# Substitutions in a minibinder against a YdhG-like protein

The target was a YdhG-like domain-containing protein, possibly a single domain of it.

Target sequence: MAGAQDPEAVLAAIALWPEPDRSLALRLHALVQEAAPHLTLRLWYGMPAYALKGKVVCFFQPAHRFKTRYATLGFTDQARLDQGRMWPVAFALKDLGLEEEAQVQALLRRAVG

Its site combined aromatic and nonpolar residues, including W44, Y45, M47, F59 and F66, with the polar Q61 and H64 and the basic R42, R65 and K67.

Starting 85-residue minibinder: SADEEIERLFNSLSDKQFDIAMSTLIEFAKEKLRARGYSEEEVEAIVEYISNGFPYVISEGSFSEEELAELLRRIGRRLREAAAQ

In silico complex, binder last:
Amino acid sequence: MAGAQDPEAVLAAIALWPEPDRSLALRLHALVQEAAPHLTLRLWYGMPAYALKGKVVCFFQPAHRFKTRYATLGFTDQARLDQGRMWPVAFALKDLGLEEEAQVQALLRRAVG
Amino acid sequence: SADEEIERLFNSLSDKQFDIAMSTLIEFAKEKLRARGYSEEEVEAIVEYISNGFPYVISEGSFSEEELAELLRRIGRRLREAAAQ
Repeated sequence: MAGAQDPEAVLAAIALWPEPDRSLALRLHALVQEAAPHLTLRLWYGMPAYALKGKVVCFFQPAHRFKTRYATLGFTDQARLDQGRMWPVAFALKDLGLEEEAQVQALLRRAVG
Repeated sequence: SADEEIERLFNSLSDKQFDIAMSTLIEFAKEKLRARGYSEEEVEAIVEYISNGFPYVISEGSFSEEELAELLRRIGRRLREAAAQ
């Protein structure tokens, strides 16, 4: 039972995932640590998720488990991404180049702002 | 509660077990939505939505405690059946 709430155990589970999910999830973790270091990694219904005070702010939906064409970086109602009357809360991830990493970092900083 | 038990279950699954659990959830959701009178088009749209946000569906009261307990039993049965093959 020790694992779902233990970041090291979650990362170990991710390390067993097929590409591209493994690399994307690990790179996302590094971006979260840099941009939103107070978020804590846990499993949330089998997905890596990042929580603040026990409430999930964002999550990574792996393509291999959900049988989708791409992985998804999703944000919950806890993310402070409000901008006008409509704003995106889910992003398809096929790869993370320099531009995509900058966008993700900006989203993470806003989400926890 | 049944939603917390379902989360704990999903957190413990291998990739193959996750596939079984997710397909069971989708079938369960379709069955309950049809029973509530939704059209086939509505059911397919809602299920696609569930696939992208199913933790909210489980945790936000979309299914009763009894329905979630039933879901948990179905997943458990299918996981046991798969292990016996």

Binder helix 1 lay along target R42 to G46, helix 2 met target H64 to F66, and helix 3 rested around target Y45 and M47. All structures and binding outcomes were computed, not measured. Each candidate was built on the best design so far, called the reference, and compared with it. Substitutions always refer to the binder.

## N11I

The model predicted greatly impaired binding for N11I. In helix 1, binder N11 had hydrogen-bonded to the backbone of target Y45 and G46. Isoleucine, whose side chain cannot form such bonds, settled against target A9, V10 and L43 in a shifted pose. The new nonpolar contacts apparently could not replace the polar anchor.

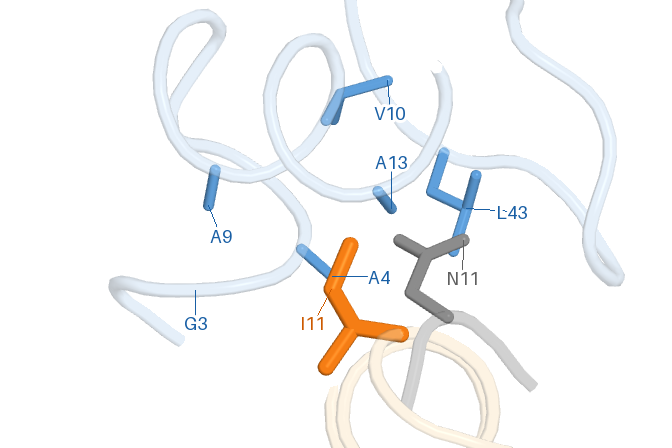
N11I near target A4, A9, V10 and L43 (blue), with the old side chain gray, the new one orange and the old binder laid onto the new pose. Only one of the repeated predictions is pictured each time, with dashes for its possible hydrogen bonds; only those that persist from model to model count as bonds in the text.

## N11D

The N11D variant's predicted engagement with the target faded. Aspartate kept asparagine's contacts with target A4 and L43 and its backbone hydrogen bonds, but binder F54 lost contact with target Y45 and F66. The local contacts did not explain the decline, though a charge may be costlier to bury than a neutral amide.

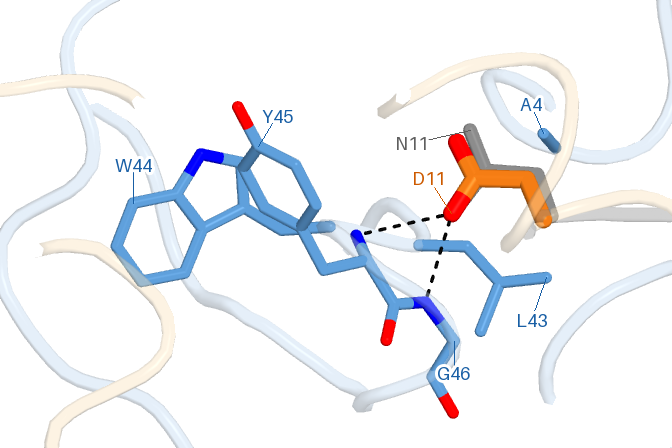
N11D with target A4 and L43 to G46.

## E7M/N52F

For E7M/N52F, computed binding was about unchanged, and the reference stayed. In helix 1, methionine still touched target Y45 but gave up glutamate's salt bridge to target R42 and contact with W44. In helix 3, asparagine had grazed target Q61, whereas phenylalanine reached target A90. A loss and a gain may have cancelled.

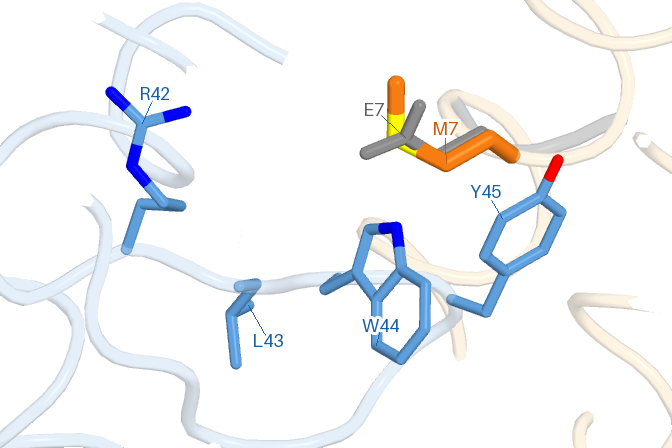
E7M with target R42 to Y45.

## I58L

The binder with I58L was expected to bind about as avidly as the reference and was not kept. Both isomers leaned on target Y45 from helix 3, suggesting that this contact tolerated either branching pattern.

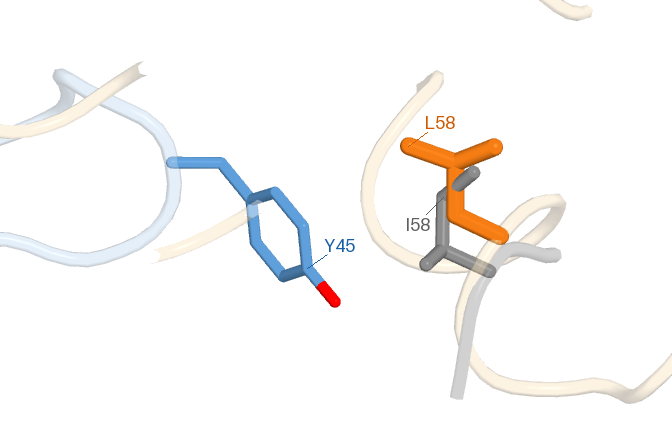
I58L beside target Y45.

## D15W

Modelling of D15W indicated severely impaired binding. In helix 2, binder D15 had formed a hydrogen bond with target H64 and a salt bridge with R65. The tryptophan variant could not be placed reliably, plausibly because a bulky, uncharged ring suited neither partner.

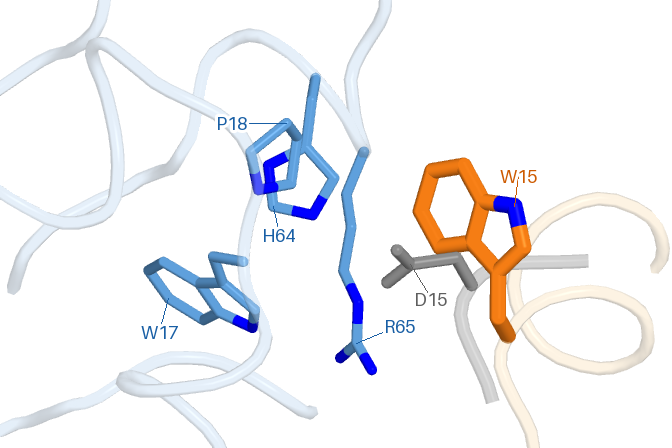
D15W with target W17, P18, H64 and R65.

## G53N

Predicted engagement intensified with G53N, which became the reference. Neither residue at this helix 3 position touched the target steadily. Elsewhere, binder N11 gained a hydrogen bond to the backbone of target L43, and binder P55 reached target F59 and Q61. Replacing a flexible glycine may have helped indirectly by steadying the helix.

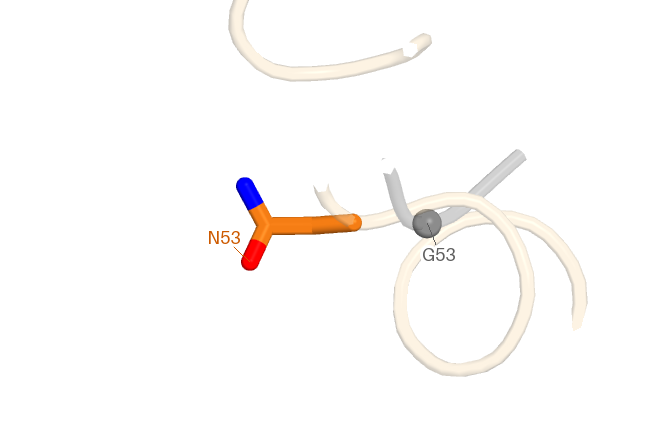
G53N, with the old binder laid onto the new pose and no target residue close enough to draw.

## S14A

The binding prediction for S14A was far weaker than for the reference. Binder S14, in the loop before helix 2, had only brushed target R65, yet alanine left no dependable pose. Contacts did not explain this; serine's hydroxyl may have capped the start of the helix.

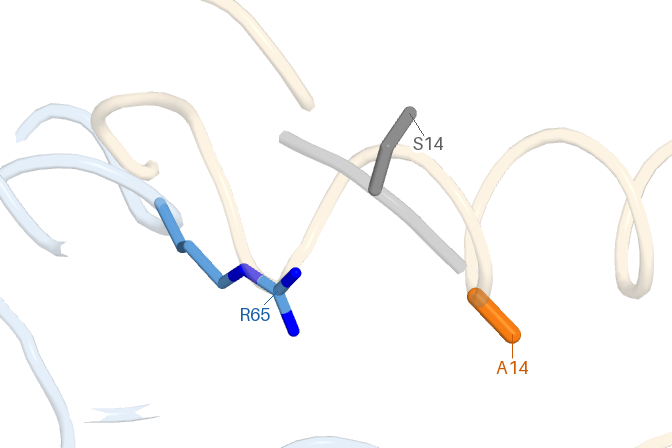
S14A near target R65, with the variant laid onto the earlier pose.

## D15P/Y56R

The binder with D15P/Y56R was expected to bind far less avidly. Proline lost aspartate's bonds to target H64 and R65. In helix 3, arginine retained tyrosine's contact with target F59 but not its hydrogen bonds to the backbone of target F75 and V89. Either loss could have been responsible.

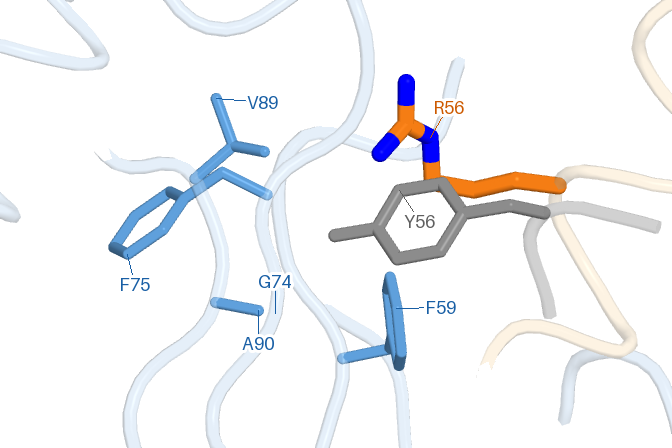
Y56R with target F59, F75, V89 and A90.

## D3E/S14N

The model returned essentially unaltered binding for D3E/S14N, which was not retained. Before and after, binder position 3 in helix 1 grazed target Y45, and position 14 grazed target R65. Asparagine, like serine and unlike alanine, caps helices well, which fitted a structural role for position 14.

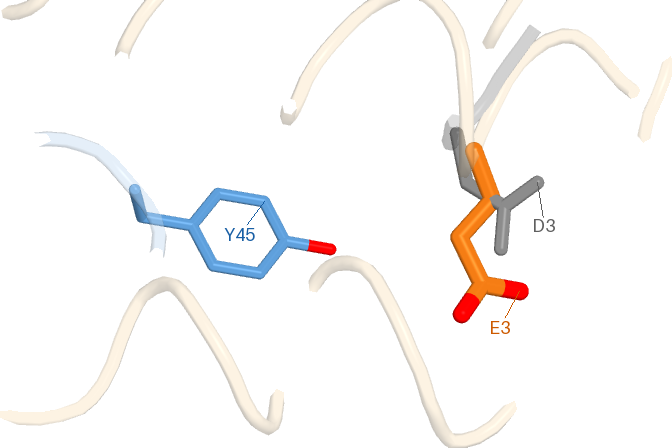
D3E beside target Y45.

## M22F/P55G

The M22F/P55G variant's computed engagement strengthened, and both substitutions were carried forward. In helix 2, phenylalanine took over methionine's contact with target F66. In helix 3, glycine only skimmed target W44, M47, F59 and Q61, where proline had rested. Meanwhile, binder F54 reached target M47, and the backbones of binder D3 and S51 bonded to target Y45 and Q61, respectively. Aromatic pairing or a closer backbone approach could have helped, but neither substitution was tested alone.

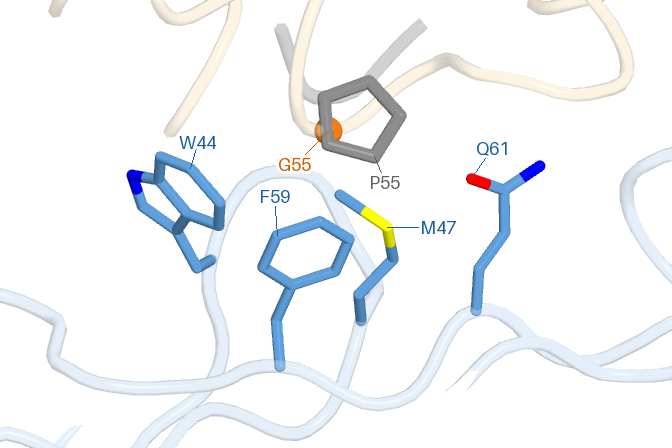
P55G with target W44, M47, F59 and Q61.

## F10W

For F10W, predicted binding weakened relative to the reference. Both rings lay against target Y45 from helix 1, and only a contact between binder S12 and target M1 disappeared. The contacts explained little, though the larger ring may have fitted less well.

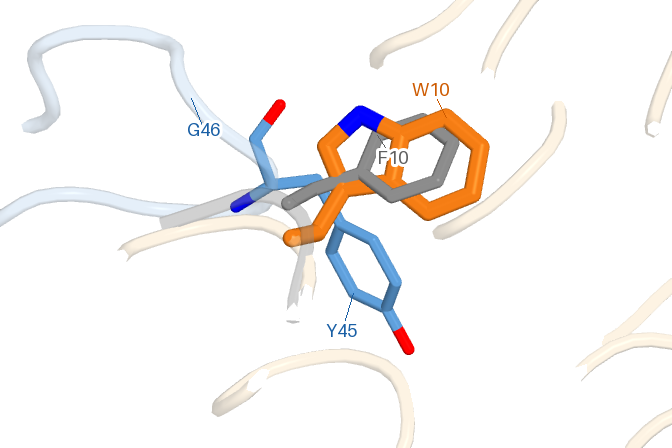
F10W with target Y45 and G46.

## E7W/N11L

With E7W/N11L, the binder was expected to hold the target much less tightly. Tryptophan lay against target R42 and W44, without glutamate's salt bridge or its contact with target Y45. Leucine met target A9, V10 and L43, forfeiting asparagine's backbone hydrogen bonds. The resemblance to N11I suggested that position 11 contributed to the decline.

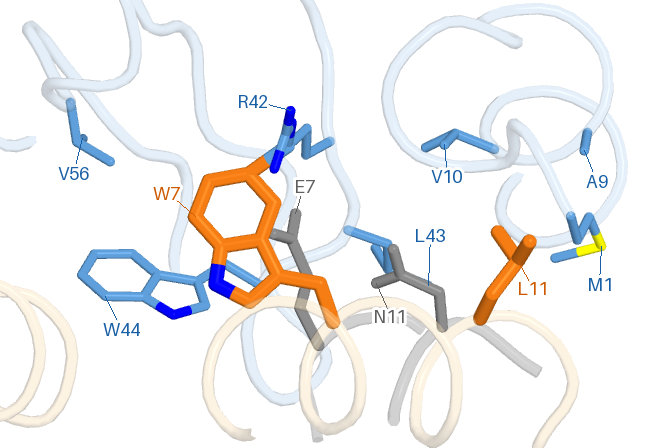
E7W/N11L with target A9, V10 and R42 to W44, the old binder laid onto the new pose.

## E7L/F10Y

Model output for E7L/F10Y showed sharply impaired binding. Leucine preserved contact with target W44 and Y45 but lost the salt bridge to R42, while tyrosine stayed on target Y45 as phenylalanine had. Binder N11 also lost its bonds to target Y45 and G46, so the pair may have disturbed this neighbouring anchor.

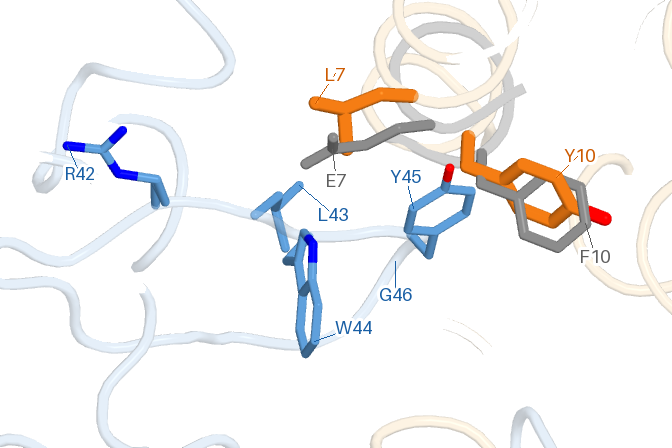
E7L/F10Y with target R42 to G46.

## F18E/N52L

Predicted engagement fell steeply with F18E/N52L, and no trustworthy pose emerged. Binder F18 in helix 2 had pressed against target R65 and F66, whereas binder N52 had only skirted target Q61, T68 and T72. Exchanging a packed ring for a charge seemed the likelier cause, although it was not isolated.

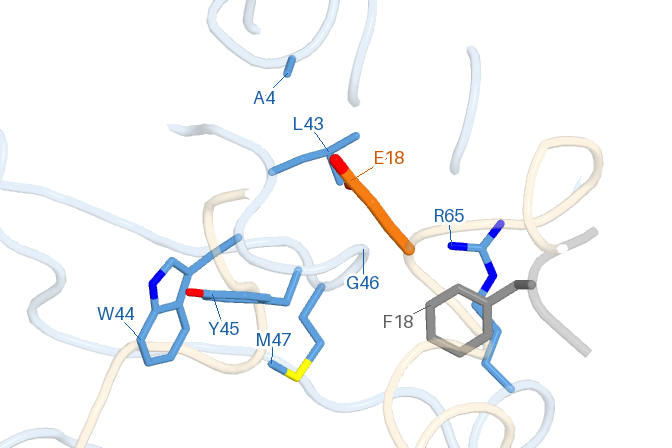
F18E with target L43 to M47 and R65, the variant laid onto the earlier pose.

## S23D/L33A

For S23D/L33A, computed binding improved, making this candidate the reference. Neither helix 2 position had touched the target steadily. Alanine remained out of contact, while aspartate just reached target K67, perhaps adding charge attraction. Elsewhere, binder N11 gained a bond to the backbone of target W44, and the backbone of binder N52 bonded to target Q61, although binder L13 lost its backbone bond to target R65. Neither substitution could be credited alone.

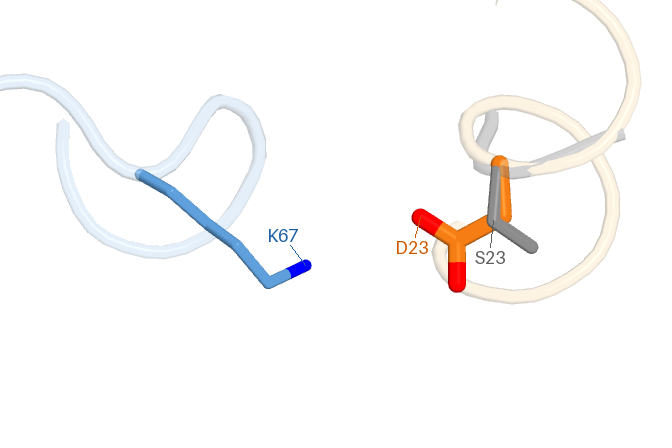
S23D beside target K67.

## F10V/G55I

The binder with F10V/G55I was predicted to bind far less avidly than the reference. Valine still touched target Y45, though with a smaller side chain. Isoleucine contacted target W44, Y45, M47 and F59 but lost glycine's backbone bond to target Q61, and binder D15 lost its bond to target H64. The added bulk may have displaced the backbone, though the missing ring at position 10 could also have mattered.

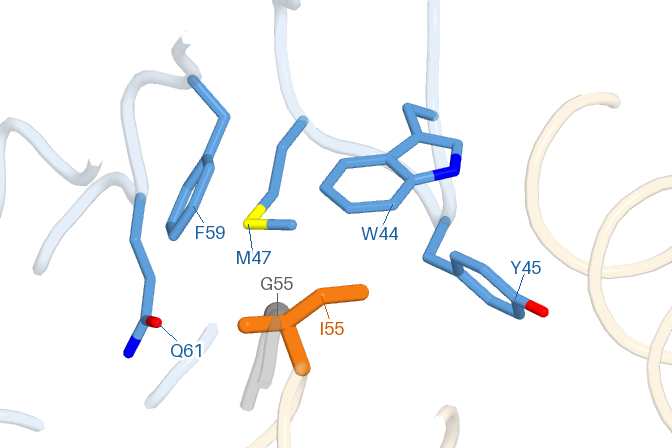
G55I with target W44, Y45, M47, F59 and Q61.

## F18W/S51L

The model gave greatly impaired binding for F18W/S51L. Tryptophan kept phenylalanine's contacts with target R65 and F66 and bonded to the backbone of target Y45. In helix 3, leucine pressed on target F66, which serine had only brushed. However, binder D19 lost its salt bridge to target K67, and binder E7 and N11 lost contacts with target W44. Two larger side chains may have crowded the site.

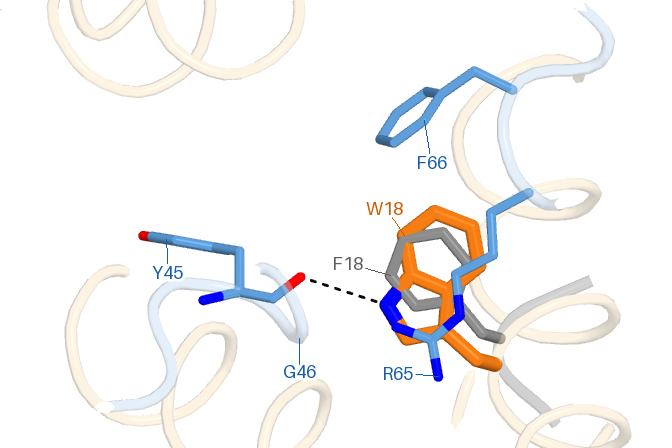
F18W with target Y45, G46, R65 and F66.

## M22F/S23D/L33A/G53N/P55G

The best design carried these five substitutions and was predicted to bind far better than the start.

Final sequence: SADEEIERLFNSLSDKQFDIAFDTLIEFAKEKARARGYSEEEVEAIVEYISNNFGYVISEGSFSEEELAELLRRIGRRLREAAAQ

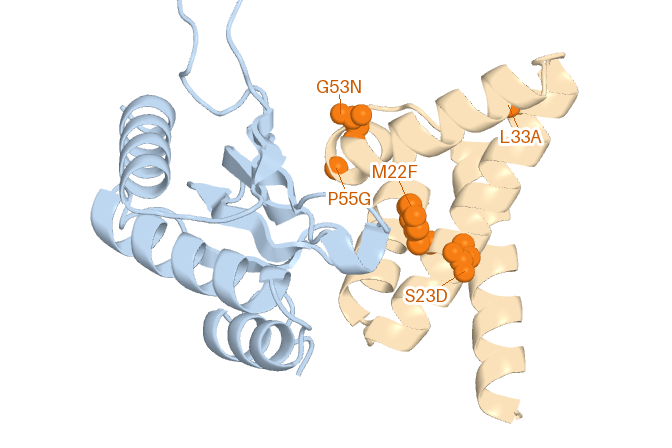
The final complex, with the target pale blue, the binder pale orange and the side chains that differ from the start as orange spheres.

On binder helix 1, the predictions favored a neutral amide, N11, bonding to the backbone of target L43 to G46, with F10 against target Y45. Binder E7 paired with target R42, although one candidate lost that bridge without a net penalty. On helix 2, they favored acidic D15 and D19 facing target R65 and K67, and phenylalanines at 18 and 22 against target F66. On helix 3, the favored arrangement put binder F54 on target M47 and F66, a small G55 near target Q61, Y56 against the backbone of target F75 and V89, and isoleucine or leucine at 58 on target Y45. At the edge of the interface or outside it, serine or asparagine suited binder position 14, and asparagine outperformed glycine at 53.

The predictions disfavored aliphatic or acidic residues at binder position 11, loss of aspartate at 15, alanine at 14 and tryptophan at 10. Replacing binder F18 or Y56, or adding bulk at 51 or 55, also fared poorly, though only paired substitutions tested these. Overall, extra nonpolar contact was seldom a good trade for the hydrogen bonds and charge pairs already in place.